# Nanobody variants against a Bacillota N-acetyltransferase

The target was an N-acetyltransferase from Bacillota: MIRPLVESDFNAAIQIVNRNWKNVYVGYVNQGLLNDAGCQERSQQLREDFINHRLSEYVWEESGQILGLLSMGTTADTDKASAFEIWRIYIAAEAQGKGIGGRLLVFAEQMAKENGYSEIIIWAFSENARAIRFYQKYGYQIDKKAYLNAPYLTYGTRLSKNIS

The starting nanobody, numbered sequentially rather than by an antibody scheme, was: EVQLVESGGGLVQPGGSLRLSCAASGFTFSVYYISWVRQAPGKGLEWVATISGDGSEKDYVDSVQGRFTISRDNAKKSLYLQMNSLRAEDTAVYYCARLRLDIPDPMSLIYKRGQGTLVTVSS

Predicted complex (target, then binder):
């Protein structure tokens, strides 16, 4: 079940995000982002986004357990000024492969349409082939690749979908 | 409110030195990677240097490697850029910037920056 994030969900949502970073990005993202200090910095960023209402934040909940996080809103990409963006989409490891990611994508696309957008974008690290294939399965197309300087020190890929 | 305030810019001759400062407030300074970025007249933003929260990790763009030194003082919530052997191409407005770490997008990496401080390298 998809519902708005509330403050009591925050620690569970942060754990999902940080575990995904450590498990998926090892091998191509700067180690400083994957250690305890990097996890602490990312957790504070997520809290600031929530407190300041910078993004629309949703969770996937089953039987009182938070299993997914979706963060979305207007993009900061200047070459996509009219696009809606999925800023975060993460699924707990034990809940992967159950179609939750696809349902979160469809929900984000519906919210984008309701807010008057005809295009939705998402970034992935370019080495994350699984995520890129997943988005392509749902009709997203690669439109940009860029090297991400420190602290990332790896390539990113942007994907886009027309949702008119 | 997150604030970053740059200072220390000025006019300097080629080969000279300047030290830029950035005062931070409104966030837990010691947790975050902080960067210097610059914008030369008529150009886009260029990444210059980044330092980790505890200062143990420092990275520089190739054009300033060996000439510039990034540092921080977490007790004073301050970031510094020591610029030596300055060249005309270093002329720019310099910004200290806190980056977004959860979104890999080069144009949206900057979460917050200050108003900038102008460095002019000219005879």

All structures and all effects on binding described here were computed, not measured.

## CDR2 and the target's A76–D79 loop

G53Q, in CDR2, was predicted to bind much more tightly than the starting design. Glycine had made no lasting contact, whereas glutamine lay against target A37 and hydrogen-bonded to the backbone of that residue and to target E41. The gain probably came from a polar side chain long enough to reach this helix. The mutant became the current lead.

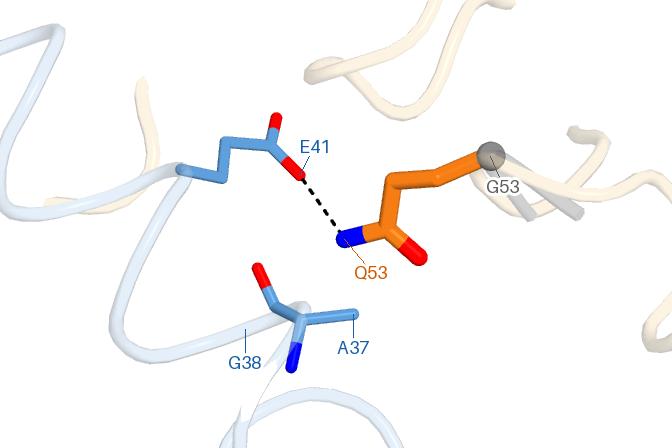
G53Q is shown with target A37, G38 and E41, with the old residue in gray, the new one in orange and the target's residues in blue. In every panel, a dashed line is a polar contact in that particular model; the text follows the consensus of the predictions, so the two can differ.

The CDR3 swap S108N left predicted binding essentially unchanged. Serine had touched target A76 and hydrogen-bonded to D77, while asparagine only grazed them. Those contacts seemed to contribute little, and the current lead kept serine.

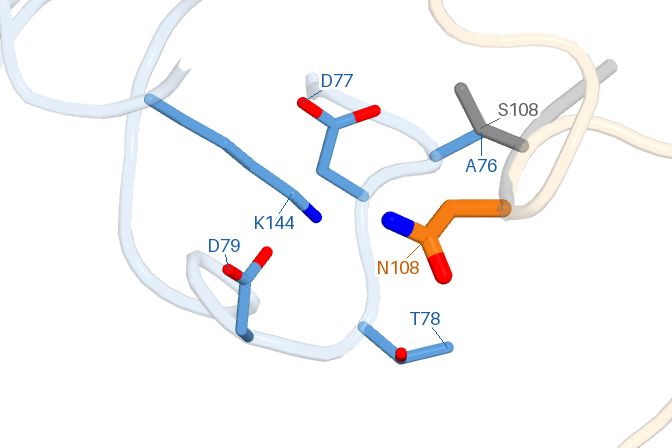
S108N is shown beside target A76, D77, T78, D79 and K144.

With E57T in CDR2, predicted binding stayed about level with that of the current lead. Glutamate's hydrogen bond to target loop residue N30 disappeared, and threonine found no steady partner. The bond may have been worth little because water can satisfy both groups. The swap was not retained.

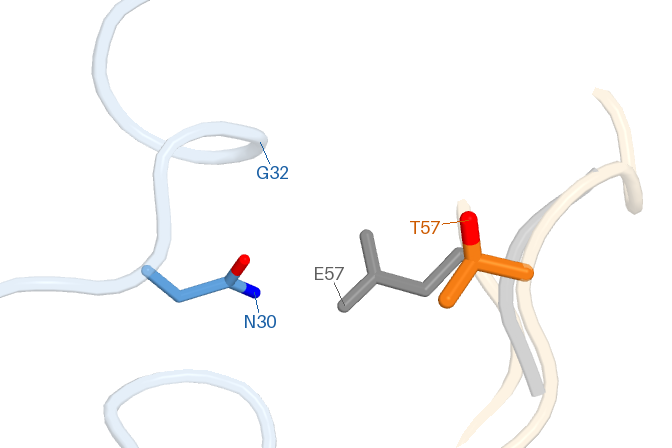
E57T is shown near target N30 and G32.

A mutant combining I103G, D105N and M107E in CDR3 was a better predicted binder and became the current lead. Isoleucine had only brushed target E85 and Y152, whereas glycine made a backbone hydrogen bond to Y152. Binder D105 had formed a salt bridge with target K144 but sat near the like charges of D77 and D79. Neutral asparagine stayed against target W123 and hydrogen-bonded to D77 and E85.

At position 107, where methionine had lacked a steady contact, glutamate took over the salt bridge to target K144 and hydrogen-bonded to T78, although it too lay near D77 and D79. Less repulsion at 105 and new bonds at 107 were plausible contributors, but no single swap could be credited.

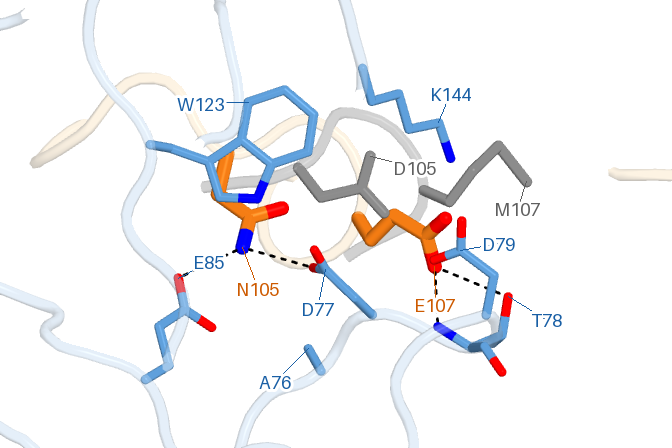
D105N and M107E are shown with target A76–D79, E85, W123 and K144.

## CDR contacts around target E41, W87 and Y152

L101N, in CDR3, weakened predicted binding. Leucine had nestled among target L33, E41, P151 and Y152, with a backbone hydrogen bond to Y152. Asparagine kept the first three neighbors and added a hydrogen bond to E41, but lost both interactions with Y152. This largely nonpolar site appeared to suit leucine better than a small amide, and leucine was kept.

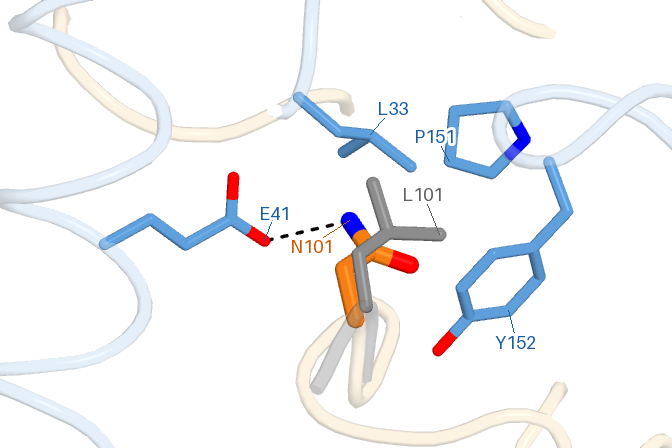
L101N is shown among target L33, E41, P151 and Y152.

The neighboring swap, R100T, made no appreciable difference to predicted binding and was not carried forward. Arginine had rested against target Q45 and W87 and formed a salt bridge with D49, while threonine scarcely reached the target. Arginine had also been close to target R54 and R88, so relief of charge repulsion may have offset the lost contacts.

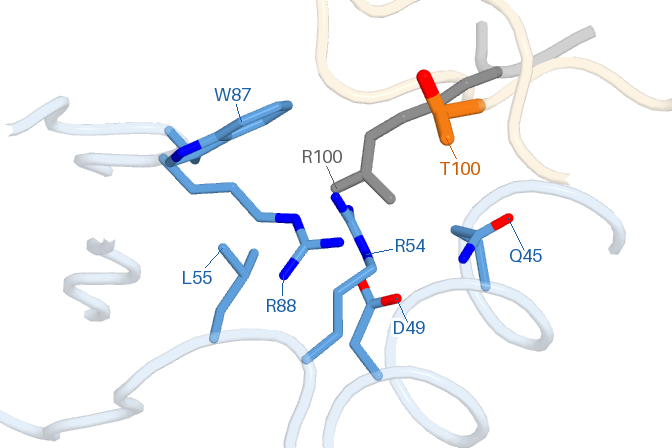
R100T is shown with target Q45, D49, R54, W87 and R88.

In CDR1, Y33T was predicted to bind about as well as the current lead. Tyrosine's contacts with target G32, L33 and P151 gave way to packing and hydrogen bonds with E41, and binder E57 lost its bond to target N30. The exchange of aromatic packing for polar bonds seemed roughly even, and tyrosine stayed.

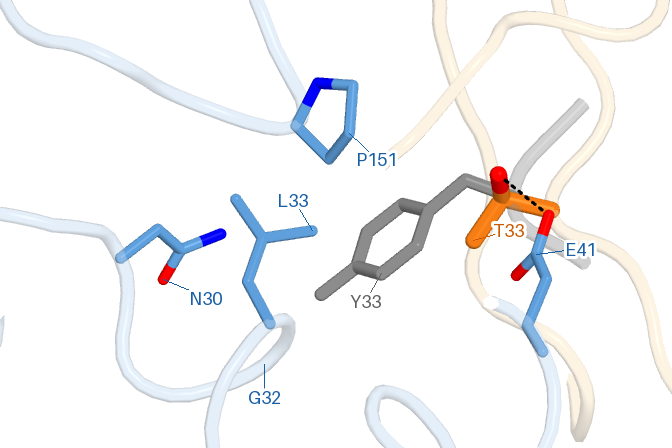
Y33T is shown with target N30, G32, L33, E41 and P151.

Combining V31R and Y32K in CDR1 with R100F in CDR3 gave a far poorer predicted binder, which was set aside. Valine had sat against target Q40, which arginine only skimmed. Lysine preserved tyrosine's contacts with target E41 and Q44 and bonded to the E41 backbone. Phenylalanine touched target Q45, R54 and W87 and made a backbone hydrogen bond to Y152, but could not form the salt bridge with D49. R100T had lost that bridge without penalty, so its absence alone was an unlikely explanation, and the contacts did not single out a cause.

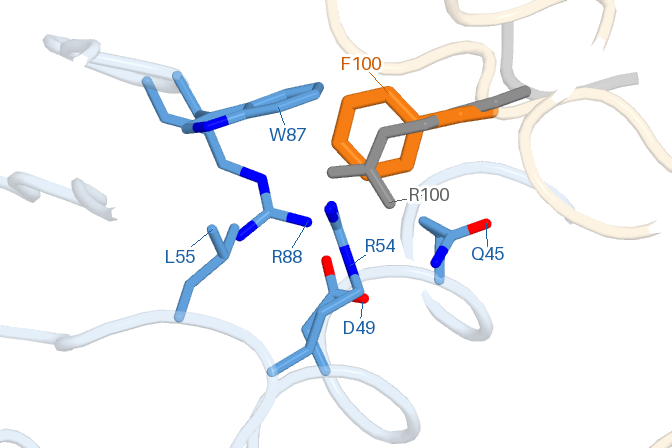
R100F is shown with target Q45, D49, R54, W87 and R88.

The mutant carrying Q53I and E57S in CDR2 and P106K in CDR3 was predicted to bind much more weakly, and was dropped. Isoleucine still touched target A37 but lost glutamine's hydrogen bonds, here to E41 and the G32 backbone. Serine gave up the bond to target N30. Lysine kept proline's contacts with target W123, A146 and L148 and bonded to the Y147 backbone, while binder N105 lost its bond to target D77. Given the G53Q and E57T results, position 53 was a likelier cause than 57, although removing a rigid proline could also have loosened CDR3.

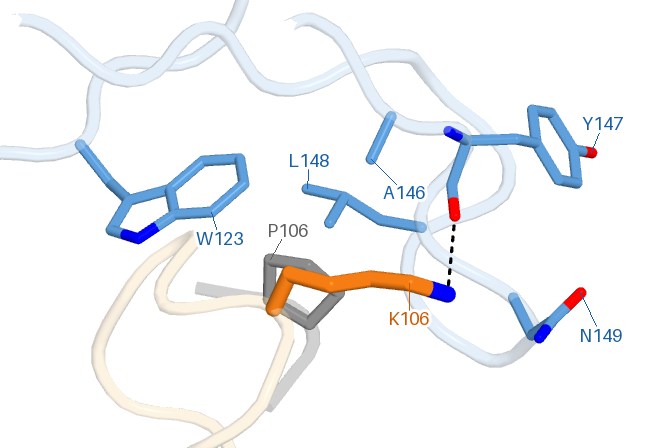
P106K is shown beside target W123, A146, Y147, L148 and N149.

G103F, in CDR3, made predicted binding far weaker. Phenylalanine retained the backbone hydrogen bond to target Y152 and added contact with W87, while binder Y111 lost its packing against target Q45. These changes did not readily explain so large a drop. Glycine, which was kept, may have allowed a loop shape that a bulky residue could not adopt.

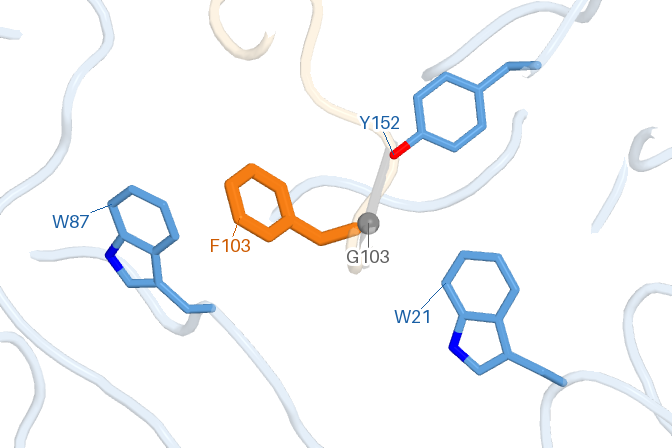
G103F is shown with target W21, W87 and Y152.

When D59G in CDR2 was paired with L101Y in CDR3, predicted binding was much weaker, and neither swap was kept. Glycine largely gave up aspartate's contact with target A150. Tyrosine retained leucine's interactions with target L33, P151 and Y152 but not with E41. Lost packing at 59 or a poor fit of the larger ring at 101 could have been responsible.

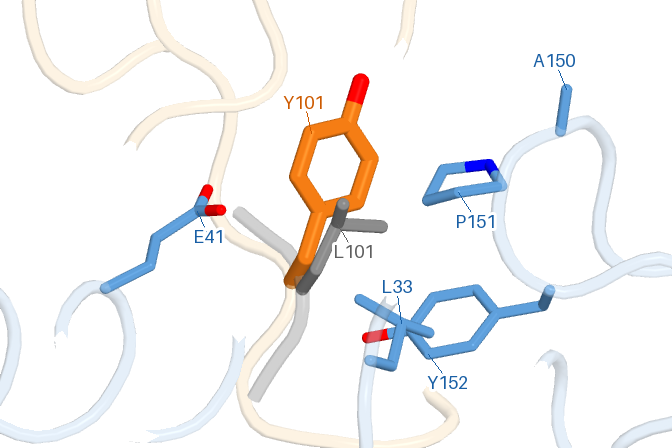
L101Y is shown among target L33, E41, A150, P151 and Y152.

## The CDR1 edge of the interface

S30G, in CDR1, was predicted to bind more tightly and became the current lead. Neither serine nor glycine made a persistent contact with the target, so direct interactions did not explain the gain. An indirect effect of glycine's backbone freedom on the loop was possible.

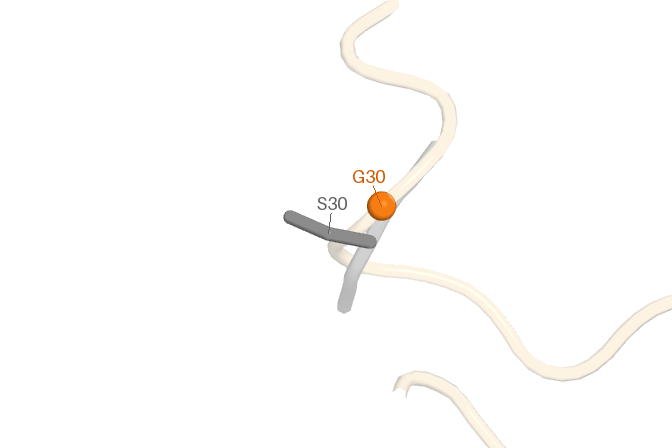
S30G is shown with no target residue close enough to be drawn.

## CDR3 from target Q45 and R88 to W123 and K144

Together, L99H and D102E produced a poorer predicted binder and were not retained. Histidine settled against target P151, which leucine had only grazed, while binder L101 lost its own contact with that proline. Glutamate preserved aspartate's salt bridge with target R88 but not its backbone hydrogen bond to Y152. The pair may have shifted CDR3 on this target loop, although their effects could not be separated.

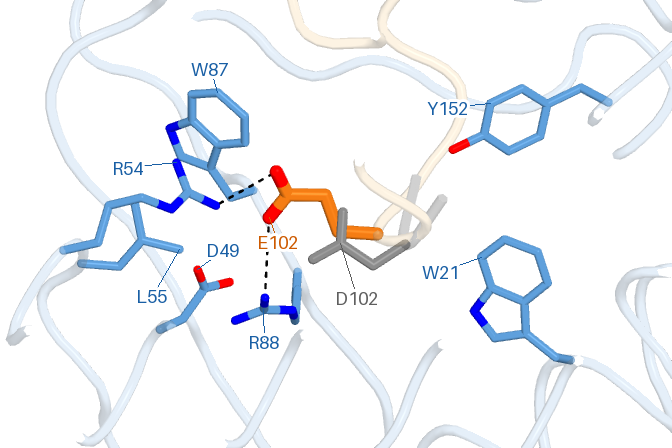
D102E is shown with target D49, R54, W87, R88 and Y152.

The Y111K mutant was predicted to bind more weakly than the current lead. Tyrosine had lain against Q45 in a target helix, whereas lysine made only a glancing contact with target A76. Binder D102 also lost its backbone hydrogen bond to target Y152. The aromatic ring probably helped seat this end of CDR3, and it was kept.

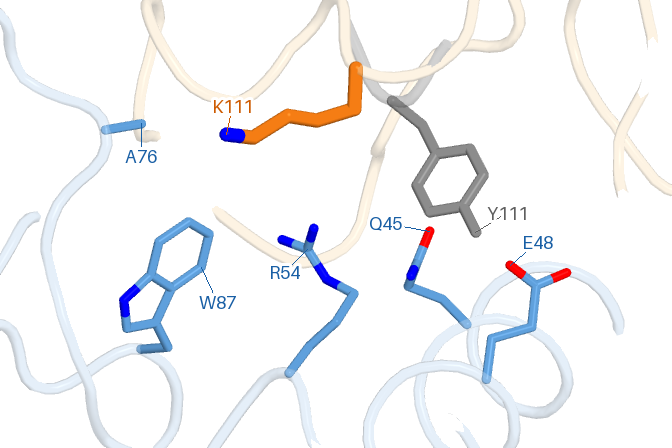
Y111K is shown with target Q45, E48, R54, A76 and W87.

N105D and E107M, which restored two starting residues, greatly weakened predicted binding and were not carried forward. Aspartate lost asparagine's hydrogen bonds to target D77 and E85 and its packing against W123, and it placed a negative charge beside D77. Methionine lost glutamate's contacts with target A76–T78 and the salt bridge to K144. Because binder G103 was still present, the result supported the importance of positions 105 and 107 as a pair.

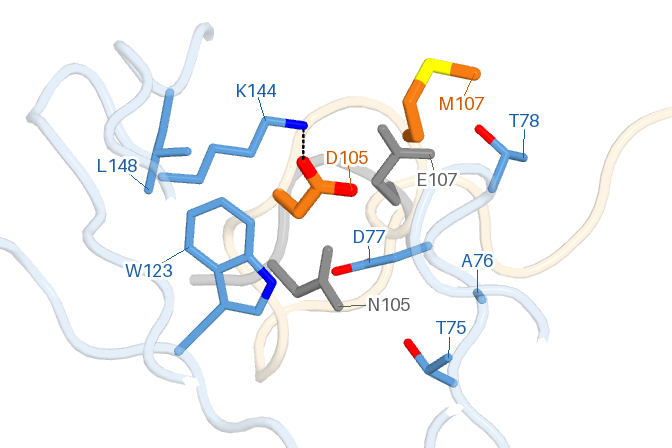
N105D and E107M are shown with target A76, D77, T78, W123 and K144.

With P104F and N105D, predicted binding was weaker, and the current lead stood. Proline had contacted W123, A124 and F125 on a target strand, while phenylalanine contacted W123, F125 and L148. Aspartate gained a salt bridge to target K144 but again lost the hydrogen bonds to D77 and E85. Repulsion from D77 was a plausible link between the two N105D mutants, although that swap was never tested alone.

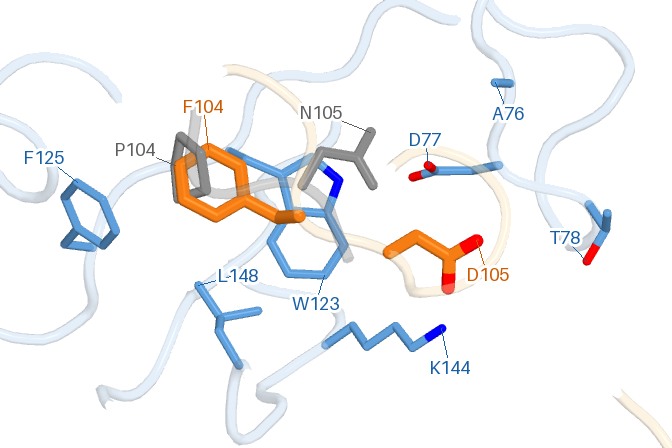
P104F and N105D are shown with target D77, W123, F125, K144 and L148.

The mutant with E107Y and S108T was a better predicted binder and became the current lead. Tyrosine gave up glutamate's salt bridge to target K144 and its bond to the T78 backbone. It instead spread across target A76, D77, T78 and W123 and hydrogen-bonded to D79 and K144. Threonine rested against target W87, as serine had. A broad, neutral side chain plausibly suited the acidic loop better than a carboxylate did, but a contribution from threonine could not be excluded.

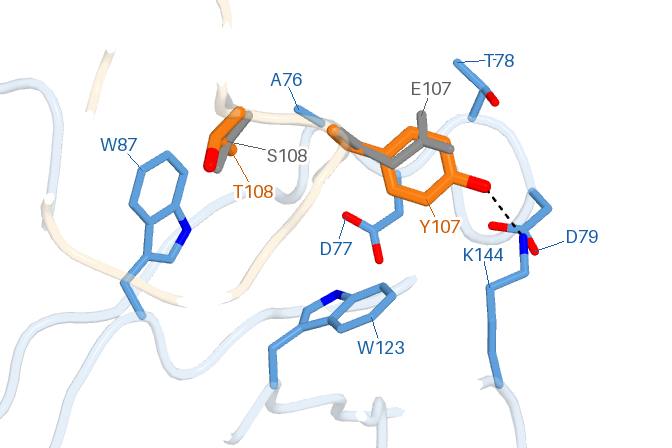
E107Y and S108T are shown with target A76–D79, W87, W123 and K144.

## The interface as a whole

The best design carried S30G, G53Q, I103G, D105N, M107Y and S108T, and was predicted to bind far more tightly than the starting nanobody. Its sequence was: EVQLVESGGGLVQPGGSLRLSCAASGFTFGVYYISWVRQAPGKGLEWVATISQDGSEKDYVDSVQGRFTISRDNAKKSLYLQMNSLRAEDTAVYYCARLRLDGPNPYTLIYKRGQGTLVTVSS

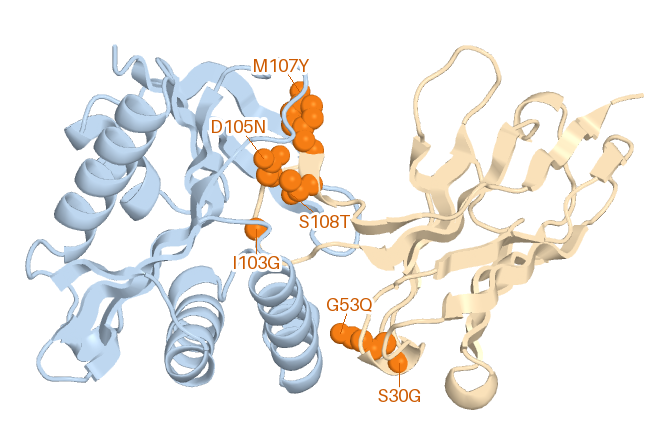
The whole complex is shown with the target in pale blue, the binder in pale orange and the side chains that differ from the start as orange spheres.

The predictions favored a binder that met the target's acidic residues at two sites with neutral hydrogen-bonding groups. Binder Q53 reached the target helix bearing A37 and E41 and gave the clearest gain from a single swap. Binder N105 and Y107, each introduced alongside other swaps, engaged the target's A76–D79 loop and nearby E85, W123 and K144.

The favored binder also had leucine at 101 against target L33, P151 and Y152, tyrosine at 111 against target Q45, and glycine at 30 and 103. Its prolines at 104 and 106 lay against target W123, and its D102 paired with target R88, although none of these three was tested alone. Binder positions 33, 57, 100 and 108 each tolerated a polar swap.

The models argued against asparagine at 101, phenylalanine at 103 and lysine at 111 and, less directly, against aspartate at 105 and a nonpolar residue at 53. An added contact did not reliably improve predicted binding when existing ones were lost along with it.